Mutating a nanobody against a gamma carbonic anhydrase family protein

The target is a gamma carbonic anhydrase family protein from Actinomycetota, possibly a single domain of it: MTEDLATIVGRGCTIGHLAHLEGCTVEDEALVGTGSIVLHEAVIGARALVGAGAVVPGRMHVPPGSMALGTPAKIREGVDTDPLILPGVKTYISRGRTFREQMRRID

The starting binder is a nanobody, numbered sequentially along its chain: QVQLVESGGGLVQAGGSLRLSCAASGFTGPIEYTAWYRQAPGKEREWVAAISIFTDRKKYADSVKGRFTISRDNAKNTVYLQMNSLKPEDTAVYYCYVIDAGEYWGQGTQVTVSA

A model of the two together, with the target as the first chain:
């Protein structure tokens, strides 16, 4: 049930300002760009990159090390994301509180 | 639509310095990350440096650490690559690369370092 889904954010992720995470999973060391939207049951793979302003549709699985760009996002492979993912603020996994804690720390 | 204009390339003797600029224009969403890549003759394009626009965090390839500095001027929407202590091995076409909601490459600027 989507209303009961927690947003789960792994270790070492960078969550940009105004990013909106709606009951999705963001795996370790991923980057979620500023102003992006990640919808219900989407999975952002480890070390994947979601472009600023991109919209990741519900249930989309972004493979590890790939990019999701655009509105709606399309998966882009073939560019190594490791150099582009800069170490960010670690986030804690918590149900229902991720946006508030992220906004405080990111500021 | 984002347009990227690189400038600042040229011919320089080993040990010299150059400053590359990447001016971004267009009325798109926020530019999150800018990177510099380079491609030497007969080699694959390689990453050089990256900067996060909002956090000002920076990362460099090992081959340029301590010699190159990436920086930004948000008022001009411009990212710079200061290249010091240049070596002949730095000879390449340098490309600006931007990720926002899409991805964009500049046309490249030639840097030639003579012995």
């Amino acid at each position: 049930m989507t209303e009961d889904l927690a947003t789960i954010v792994g270790r070492g992720c960078t969550i940009g300002h105004l990013a909106h995470l709606e009951g999705c999973t963001v795996e370790d060391e991923a980057l979620v760009g500023t102003g992006s939207i990640v919808l219900h049951e989407a999975v952002i793979g480890a070390r994947a990159l979601v472009g600023a302003g991109a919209v990741v549709p519900g249930r989309m699985h972004v493979p590890p090390g790939s990019m999701a760009l655009g509105t709606p996002a399309k998966i882009r492979e073939g560019v190594d994301t490791d150099p582009l993912i800069l170490p960010g603020v670690k986030t804690y996994i918590s149900r229902g509180r991720t946006f508030r804690e992220q906004m405080r720390r990111i500021d | 639509q984002v347009q990227l204009v690189e400038s600042g390339g040229g011919l320089v003797q080993a040990g010299g310095s150059l400053r590359l600029s990447c001016a971004a224009s267009g009325f798109t969403g926020p530019i999150e990350y800018t990177a510099w890549y380079r491609q030497a003759p007969g080699k694959e394009r390689e990453w050089v440096a990256a900067i996060s626009i909002f956090t000002d965090r920076k990362k460099y390839a090992d081959s340029v650490k301590g010699r190159f500095t990436i920086s930004r001027d948000n008022a001009k929407n411009t990212v710079y690559l200061q290249m010091n202590s240049l070596k002949p091995e730095d000879t390449a076409v340098y490309y600006c690369y931007v990720i926002d909601a899409g991805e964009y490459w500049g046309q490249g600027t030639q840097v030639t370092v003579s012995a």

All structures and effects on binding described here are model predictions, not laboratory measurements.

1. Gly102Val, in the binder's CDR3, is disfavored by the calculation. Valine puts a branched side chain where glycine leaves the backbone flexible, which may constrain the loop. However, the model cannot dock either the starting design or this mutant reliably, so no contact explains the result. The starting design remains the current lead.

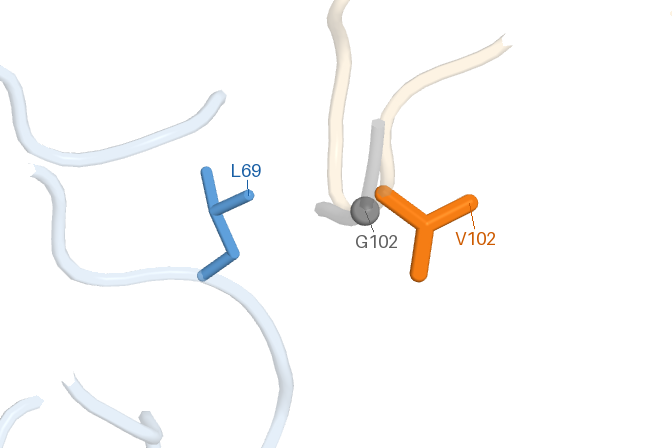
Gly102Val near target Leu69, with the old side chain in gray, the new one in orange and target residues in blue, as in every close-up. Here and below, any dashes link polar atoms that lie close in one sampled model; a bond that most other predictions lack is treated as absent in the text.

2. Tyr97Asp, also in CDR3, is predicted to destabilize the complex. Here we trade a large aromatic ring for a short, negatively charged side chain. The binding position is uncertain both before and after, so we cannot tell whether the lost ring or the added charge is responsible. We keep the tyrosine.

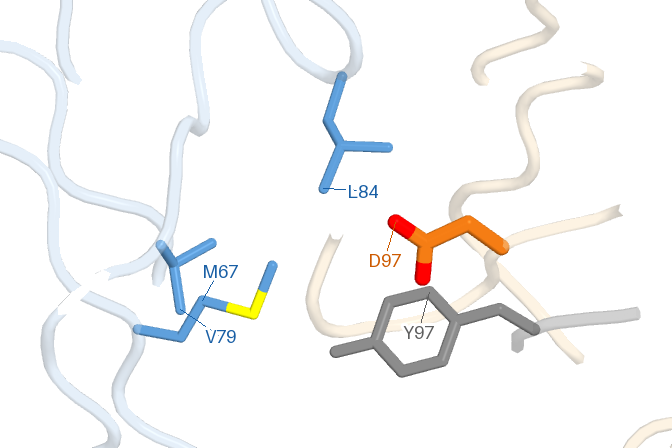
Tyr97Asp with target Met67, Val79 and Leu84.

3. Lys58Glu leaves the prediction essentially unchanged. This mutation reverses a charge in CDR2, yet the model still finds no convincing way to place the nanobody. We have no contacts to compare, and the starting design stays.

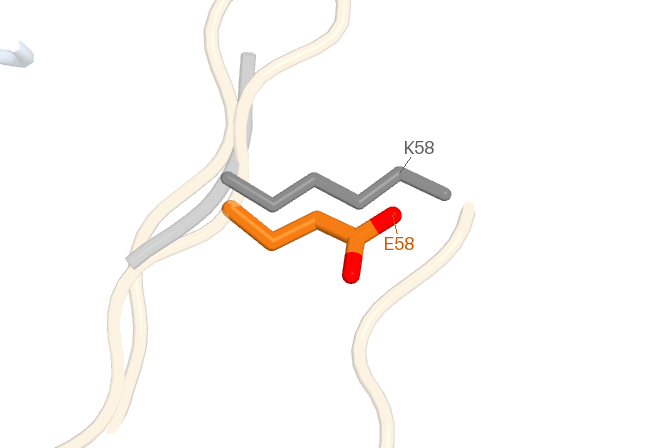
Lys58Glu, with no target residue near enough to draw.

4. Ala101Asn, in CDR3, is predicted to stabilize the complex. The nanobody now docks in a defined position. The backbone of its Asn101 hydrogen-bonds to the backbone of target Ala52 and Gly70. The residue also bonds to the main chain at target Gly53, rests against Gly70 and forms a hydrogen bond with Thr71.

Why might asparagine suit this spot? These target loops are rich in small residues, which leave backbone groups accessible. An amide can both donate and accept hydrogen bonds, whereas alanine's methyl can do neither, so it plausibly anchors CDR3. This mutant becomes the current lead.

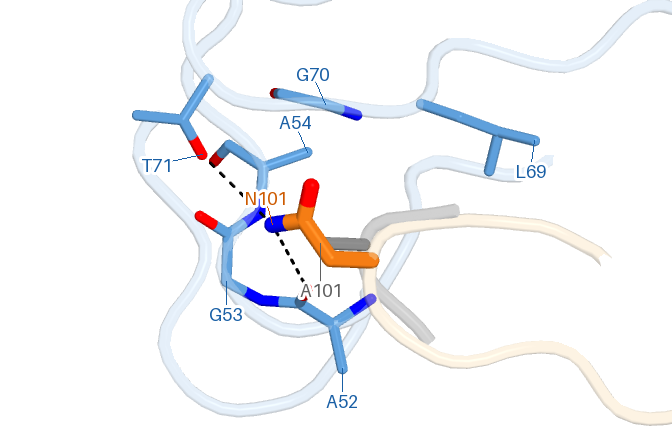
Ala101Asn among target Ala52, Gly53, Ala54, Leu69, Gly70 and Thr71.

5. Phe54Ile, in CDR2, makes no appreciable difference to the calculation. The binder's phenylalanine lies against target Gly16, while isoleucine only grazes target Thr34. Giving up the ring's contact at so little cost suggests that it contributes little. The current lead stands.

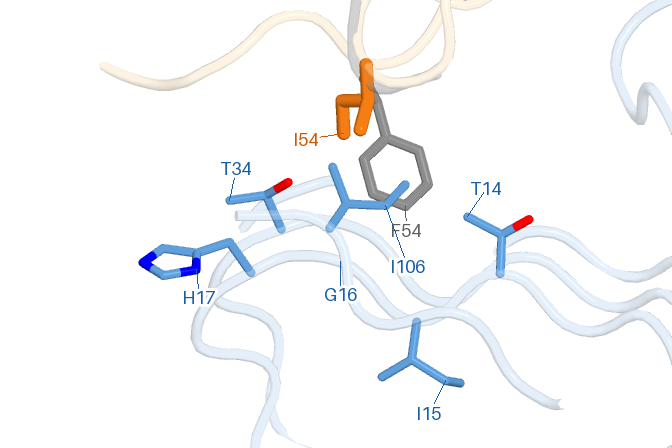
Phe54Ile with target residues including Gly16, His17 and Thr34.

6. Asp100Ser, in CDR3, is disfavored by the calculation. In the current lead, the binder's Asp100 makes a main-chain hydrogen bond with the backbone of target Ala52. With serine, the docking becomes uncertain. Serine has the same backbone atoms, so the contact alone does not explain this. Perhaps the aspartate side chain helps shape the loop that presents them. We keep Asp100.

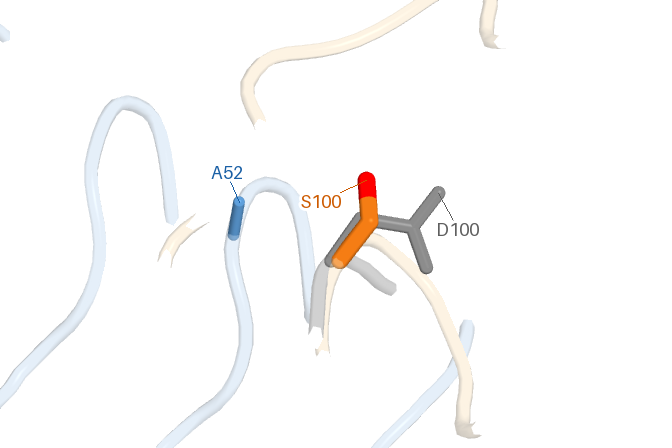
Asp100Ser beside target Ala52.

7. With Phe54Leu, predicted binding stays about level. Leucine preserves this CDR2 position's contact with target Gly16 and reaches His17 as well. Elsewhere, binder Lys59 loses its hydrogen bond to the backbone of target Asp82. The gain and loss may offset each other, or both may be minor. The mutation is not carried forward.

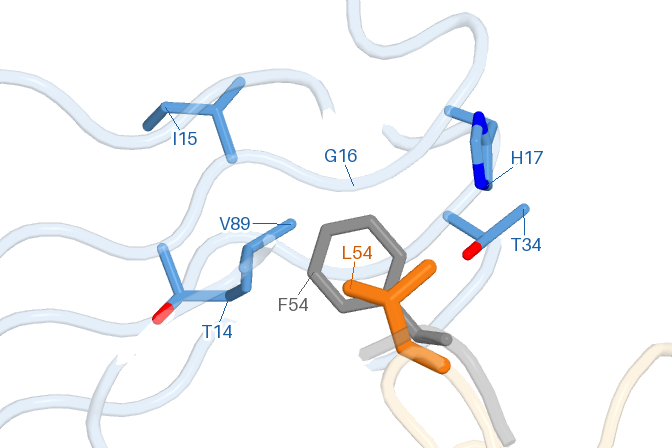
Leu54 replacing phenylalanine near target Thr14, Gly16, His17 and Thr34.

8. Thr55Asn, in CDR2, is neither favored nor disfavored by the calculation. The binder's threonine only brushes target Thr14, Leu86 and Gly88, and asparagine finds no lasting partner. An amide probably helps only where hydrogen-bonding groups are suitably placed for it. The current lead is unchanged.

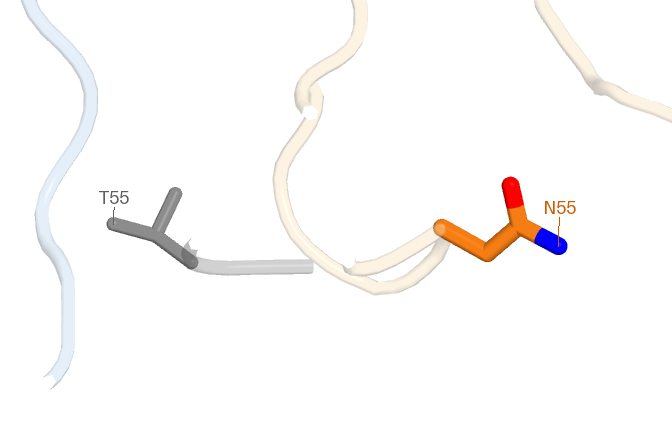
Thr55Asn, with the old binder superimposed on the new pose and no target residue within drawing range.

9. Ala50Tyr, in CDR2, is predicted to destabilize the complex severely. The binder's alanine makes glancing contact with target Pro83 and Leu86, and with tyrosine the model no longer settles on a docking position. Light contact need not mean spare room: the ring probably crowds the target loop or neighboring binder residues. Alanine stays.

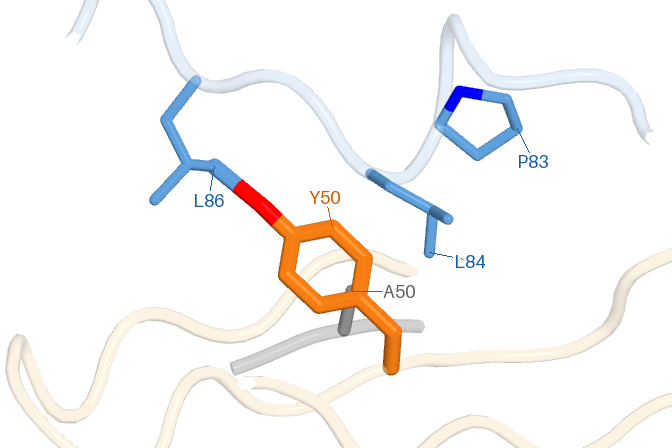
Ala50Tyr next to target Pro83, Leu84 and Leu86.

10. Phe54Tyr comes out roughly even with the current lead in the calculation. With the added hydroxyl, the CDR2 ring lies against target Thr34 instead of Gly16, and binder Glu32 loses its packing with target Ala52. Isoleucine, leucine and tyrosine all fare much like phenylalanine, so this position seems tolerant of different large side chains. We retain phenylalanine.

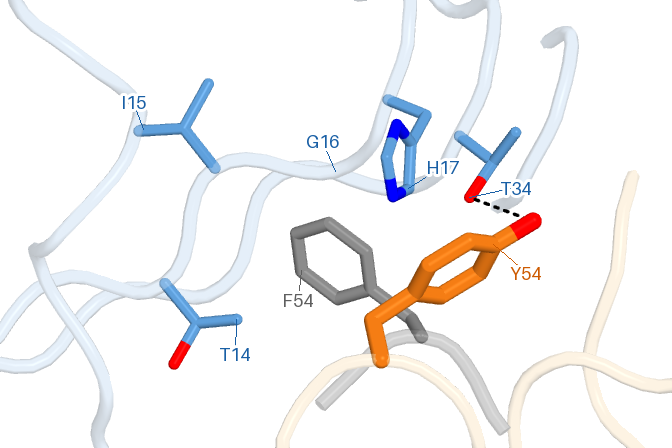
Phe54Tyr alongside the target's Thr14 to His17 stretch and Thr34.

11. Ile51Leu, in CDR2, has little effect on predicted binding. The binder's isoleucine just skims target Leu86, and leucine has no consistent target contact. Binder Arg57 also comes away from target Pro87, and binder Lys59 drops its bond to the target's Asp82 backbone. Those contacts appear dispensable in this setting. We stay with the current lead.

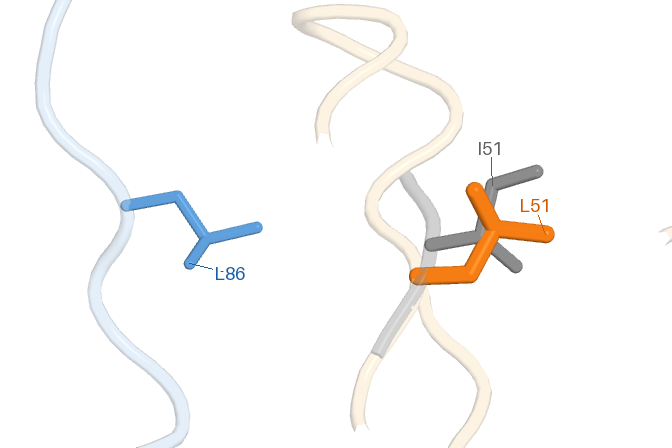
Ile51Leu near target Leu86.

12. Glu32Asn, in CDR1, is about neutral in the calculation. The binder's glutamate hydrogen-bonds to both the backbone and side chain of target Thr34, and sits against Thr34 and Ala52. Asparagine keeps only the bond to the backbone and the Ala52 contact, while binder Arg57 loses touch with target Pro87. In this lead, a neutral polar group seems sufficient, but it offers no gain and we keep glutamate.

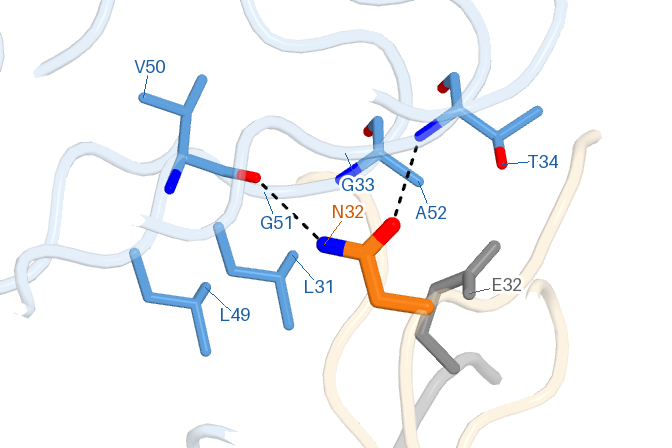
Glu32Asn with target residues including Leu31, Gly33, Thr34 and Ala52.

13. Tyr97Phe, in CDR3, is disfavored by the calculation. The binder's tyrosine rests on target Leu84, and removing only its hydroxyl leaves the model without a reliable docking position. We see no hydrogen bond from that hydroxyl to the target, so the contacts do not account for the loss. Even a conservative mutation can matter, and Tyr97 stays.

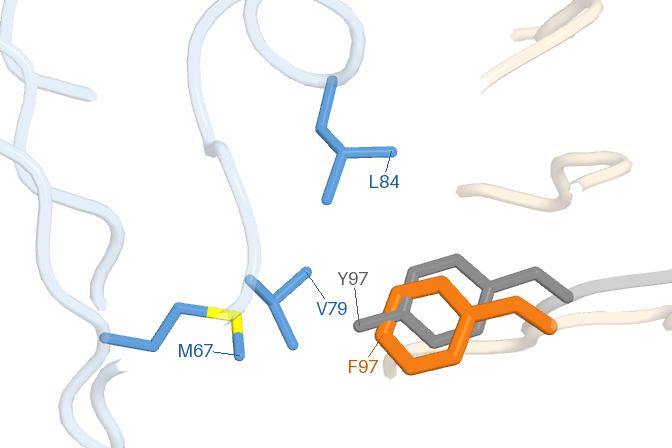
Phe97 replacing tyrosine near target Met67, Val79 and Leu84.

14. Tyr33Val, in CDR1, is predicted to stabilize the complex substantially. The binder's tyrosine lies against target Leu86, whereas valine meets Leu84. Next door, binder Glu32 gains packing with target Leu31 and gives up packing with Thr34 and Ala52, though it still hydrogen-bonds to Thr34. Binder Arg57 loses its contact with target Pro87.

A compact hydrophobic side chain may fit this leucine-bearing loop better than a long ring does, letting the surfaces settle together. Notice that the predicted gain comes despite several lost contacts. This mutant, which also carries Ala101Asn, becomes the current lead.

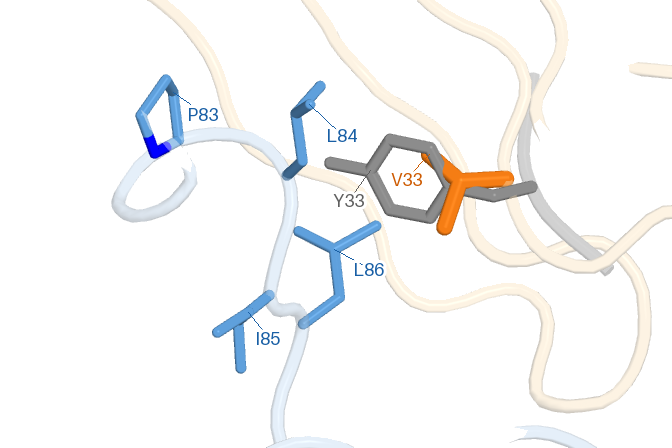
Tyr33Val against target Pro83, Leu84, Ile85 and Leu86.

15. Glu32Asp, in CDR1, is predicted to destabilize the complex. Aspartate keeps the charge, the hydrogen bonds to target Thr34 and the contact with target Gly33. Being shorter, it sits against Thr34 and no longer reaches target Leu31. Binder Ala50 gains contact with target Leu86, evidently without compensating. Losing Leu31 may be the cost, which would fit the tolerance of the similarly short asparagine in a lead that lacked this contact. We keep glutamate.

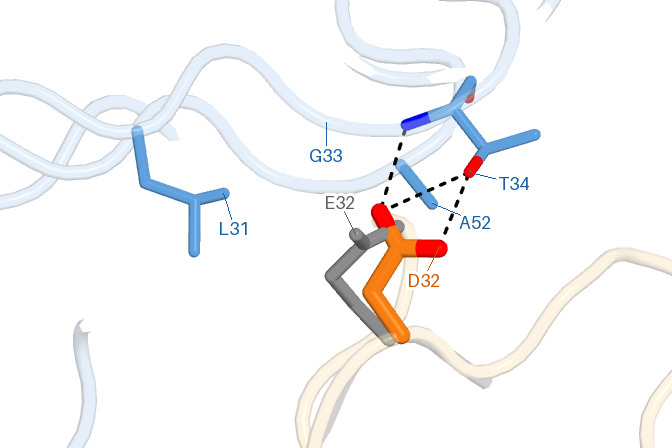
Glu32Asp with target Leu31, Gly33, Thr34 and Ala52.

16. Gly29His, in CDR1, leaves predicted stability much as it was. The binder's glycine has no persistent partner, while histidine leans on target Ala52. Binder Glu32 shifts its packing from target Leu31 to Ala52, and binder Phe54 picks up target Gly16 and His17. Against that, binder Lys59 loses its bond to the target's Asp82 backbone, and binder Asn101 loses its main-chain pairing with Ala52. The new packing seems merely to replace what is lost, so the current lead holds.

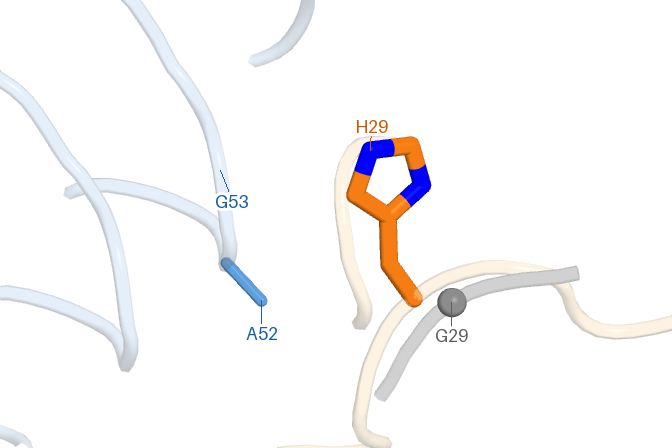
Gly29His beside target Ala52 and Gly53.

17. Tyr97Arg, in CDR3, is strongly disfavored by the calculation. The binder's tyrosine nestles against target Val79 and Leu84. Arginine gives up that packing and brings a positive charge close to target Arg76, where repulsion is likely. The disturbance spreads along the binder's loop: Ile99 moves from target Leu49 to Leu84, Asn101 loses a hydrogen bond to the target's Ala52 backbone, and Glu103 loses its packing with target Leu69.

Aspartate, phenylalanine and arginine have each fallen short of tyrosine, suggesting that both its ring and its hydroxyl matter. We keep it.

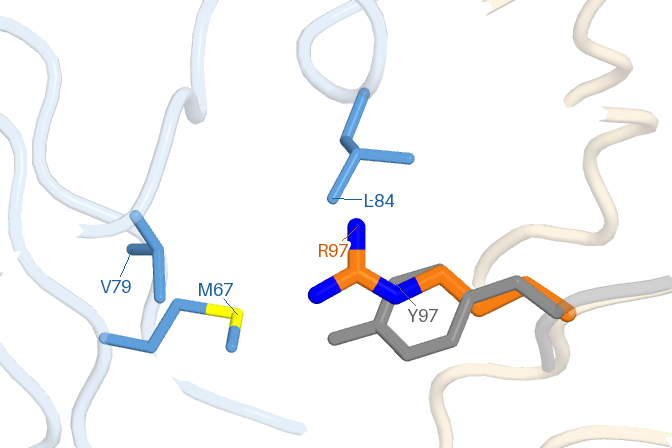
Arg97 replacing tyrosine near target Met67, Val79 and Leu84.

18. Lys58Ile, in CDR2, produces no clear change in predicted binding. Lysine and isoleucine alike make only marginal contact with target Leu86. Binder Val33 loses its packing with target Leu84, and binder Lys59 with target Pro83, at no evident cost. Position 58 appears peripheral, and the mutation is not adopted.

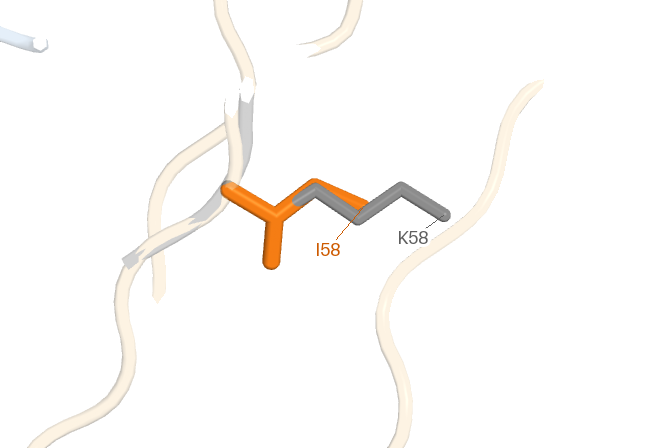
Lys58Ile, with no target residue close enough to appear.

The best design overall carries Ala101Asn and Tyr33Val. It is strongly favored over the starting nanobody by the calculation, and its interface is modelled with confidence: QVQLVESGGGLVQAGGSLRLSCAASGFTGPIEVTAWYRQAPGKEREWVAAISIFTDRKKYADSVKGRFTISRDNAKNTVYLQMNSLKPEDTAVYYCYVIDNGEYWGQGTQVTVSA

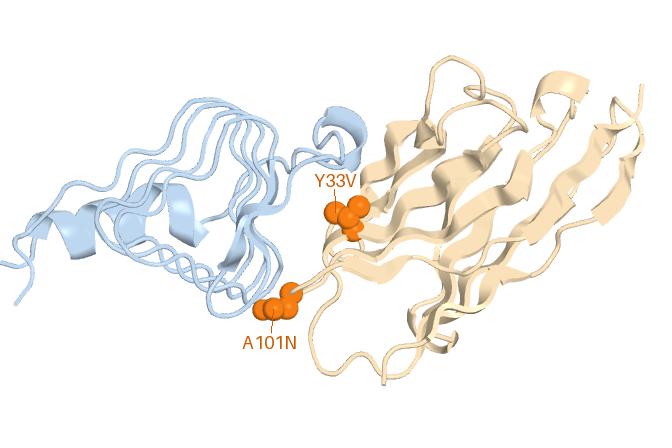
The whole final complex, with the target in pale blue, the binder in pale orange and the side chains that differ from the start as orange spheres.

So what does this target want from a binder? The predictions favor hydrogen bonding to its small-residue loops. In the binder's CDR3, that means an amide at Asn101, engaging target Ala52, Gly53, Gly70 and Thr71, with Asp100 beside it pairing backbones with Ala52. In CDR1, they favor the longer acid, Glu32, which bonds to target Thr34 while reaching Leu31.

They also favor well-sized side chains on the target's hydrophobic surface. Binder Val33 supplies a compact group against target Leu84, and binder Tyr97 covers Val79 and Leu84. Other modelled contacts are untested by mutation: binder Ile99 meets target Leu49, binder Glu103 forms a salt bridge with target Arg76, and binder Trp47, Ser52, Arg57 and Lys59 line the target's Pro83 and Leu86.

The predictions argue against a bulky ring at binder position 50 or 33, and against replacing Tyr97, especially with a positive charge near target Arg76. Serine at binder position 100, aspartate at 32 and, less certainly, valine at 102 are also disfavored. Binder positions 29, 51, 54, 55 and 58 tolerate the mutations tried but yield no predicted gain.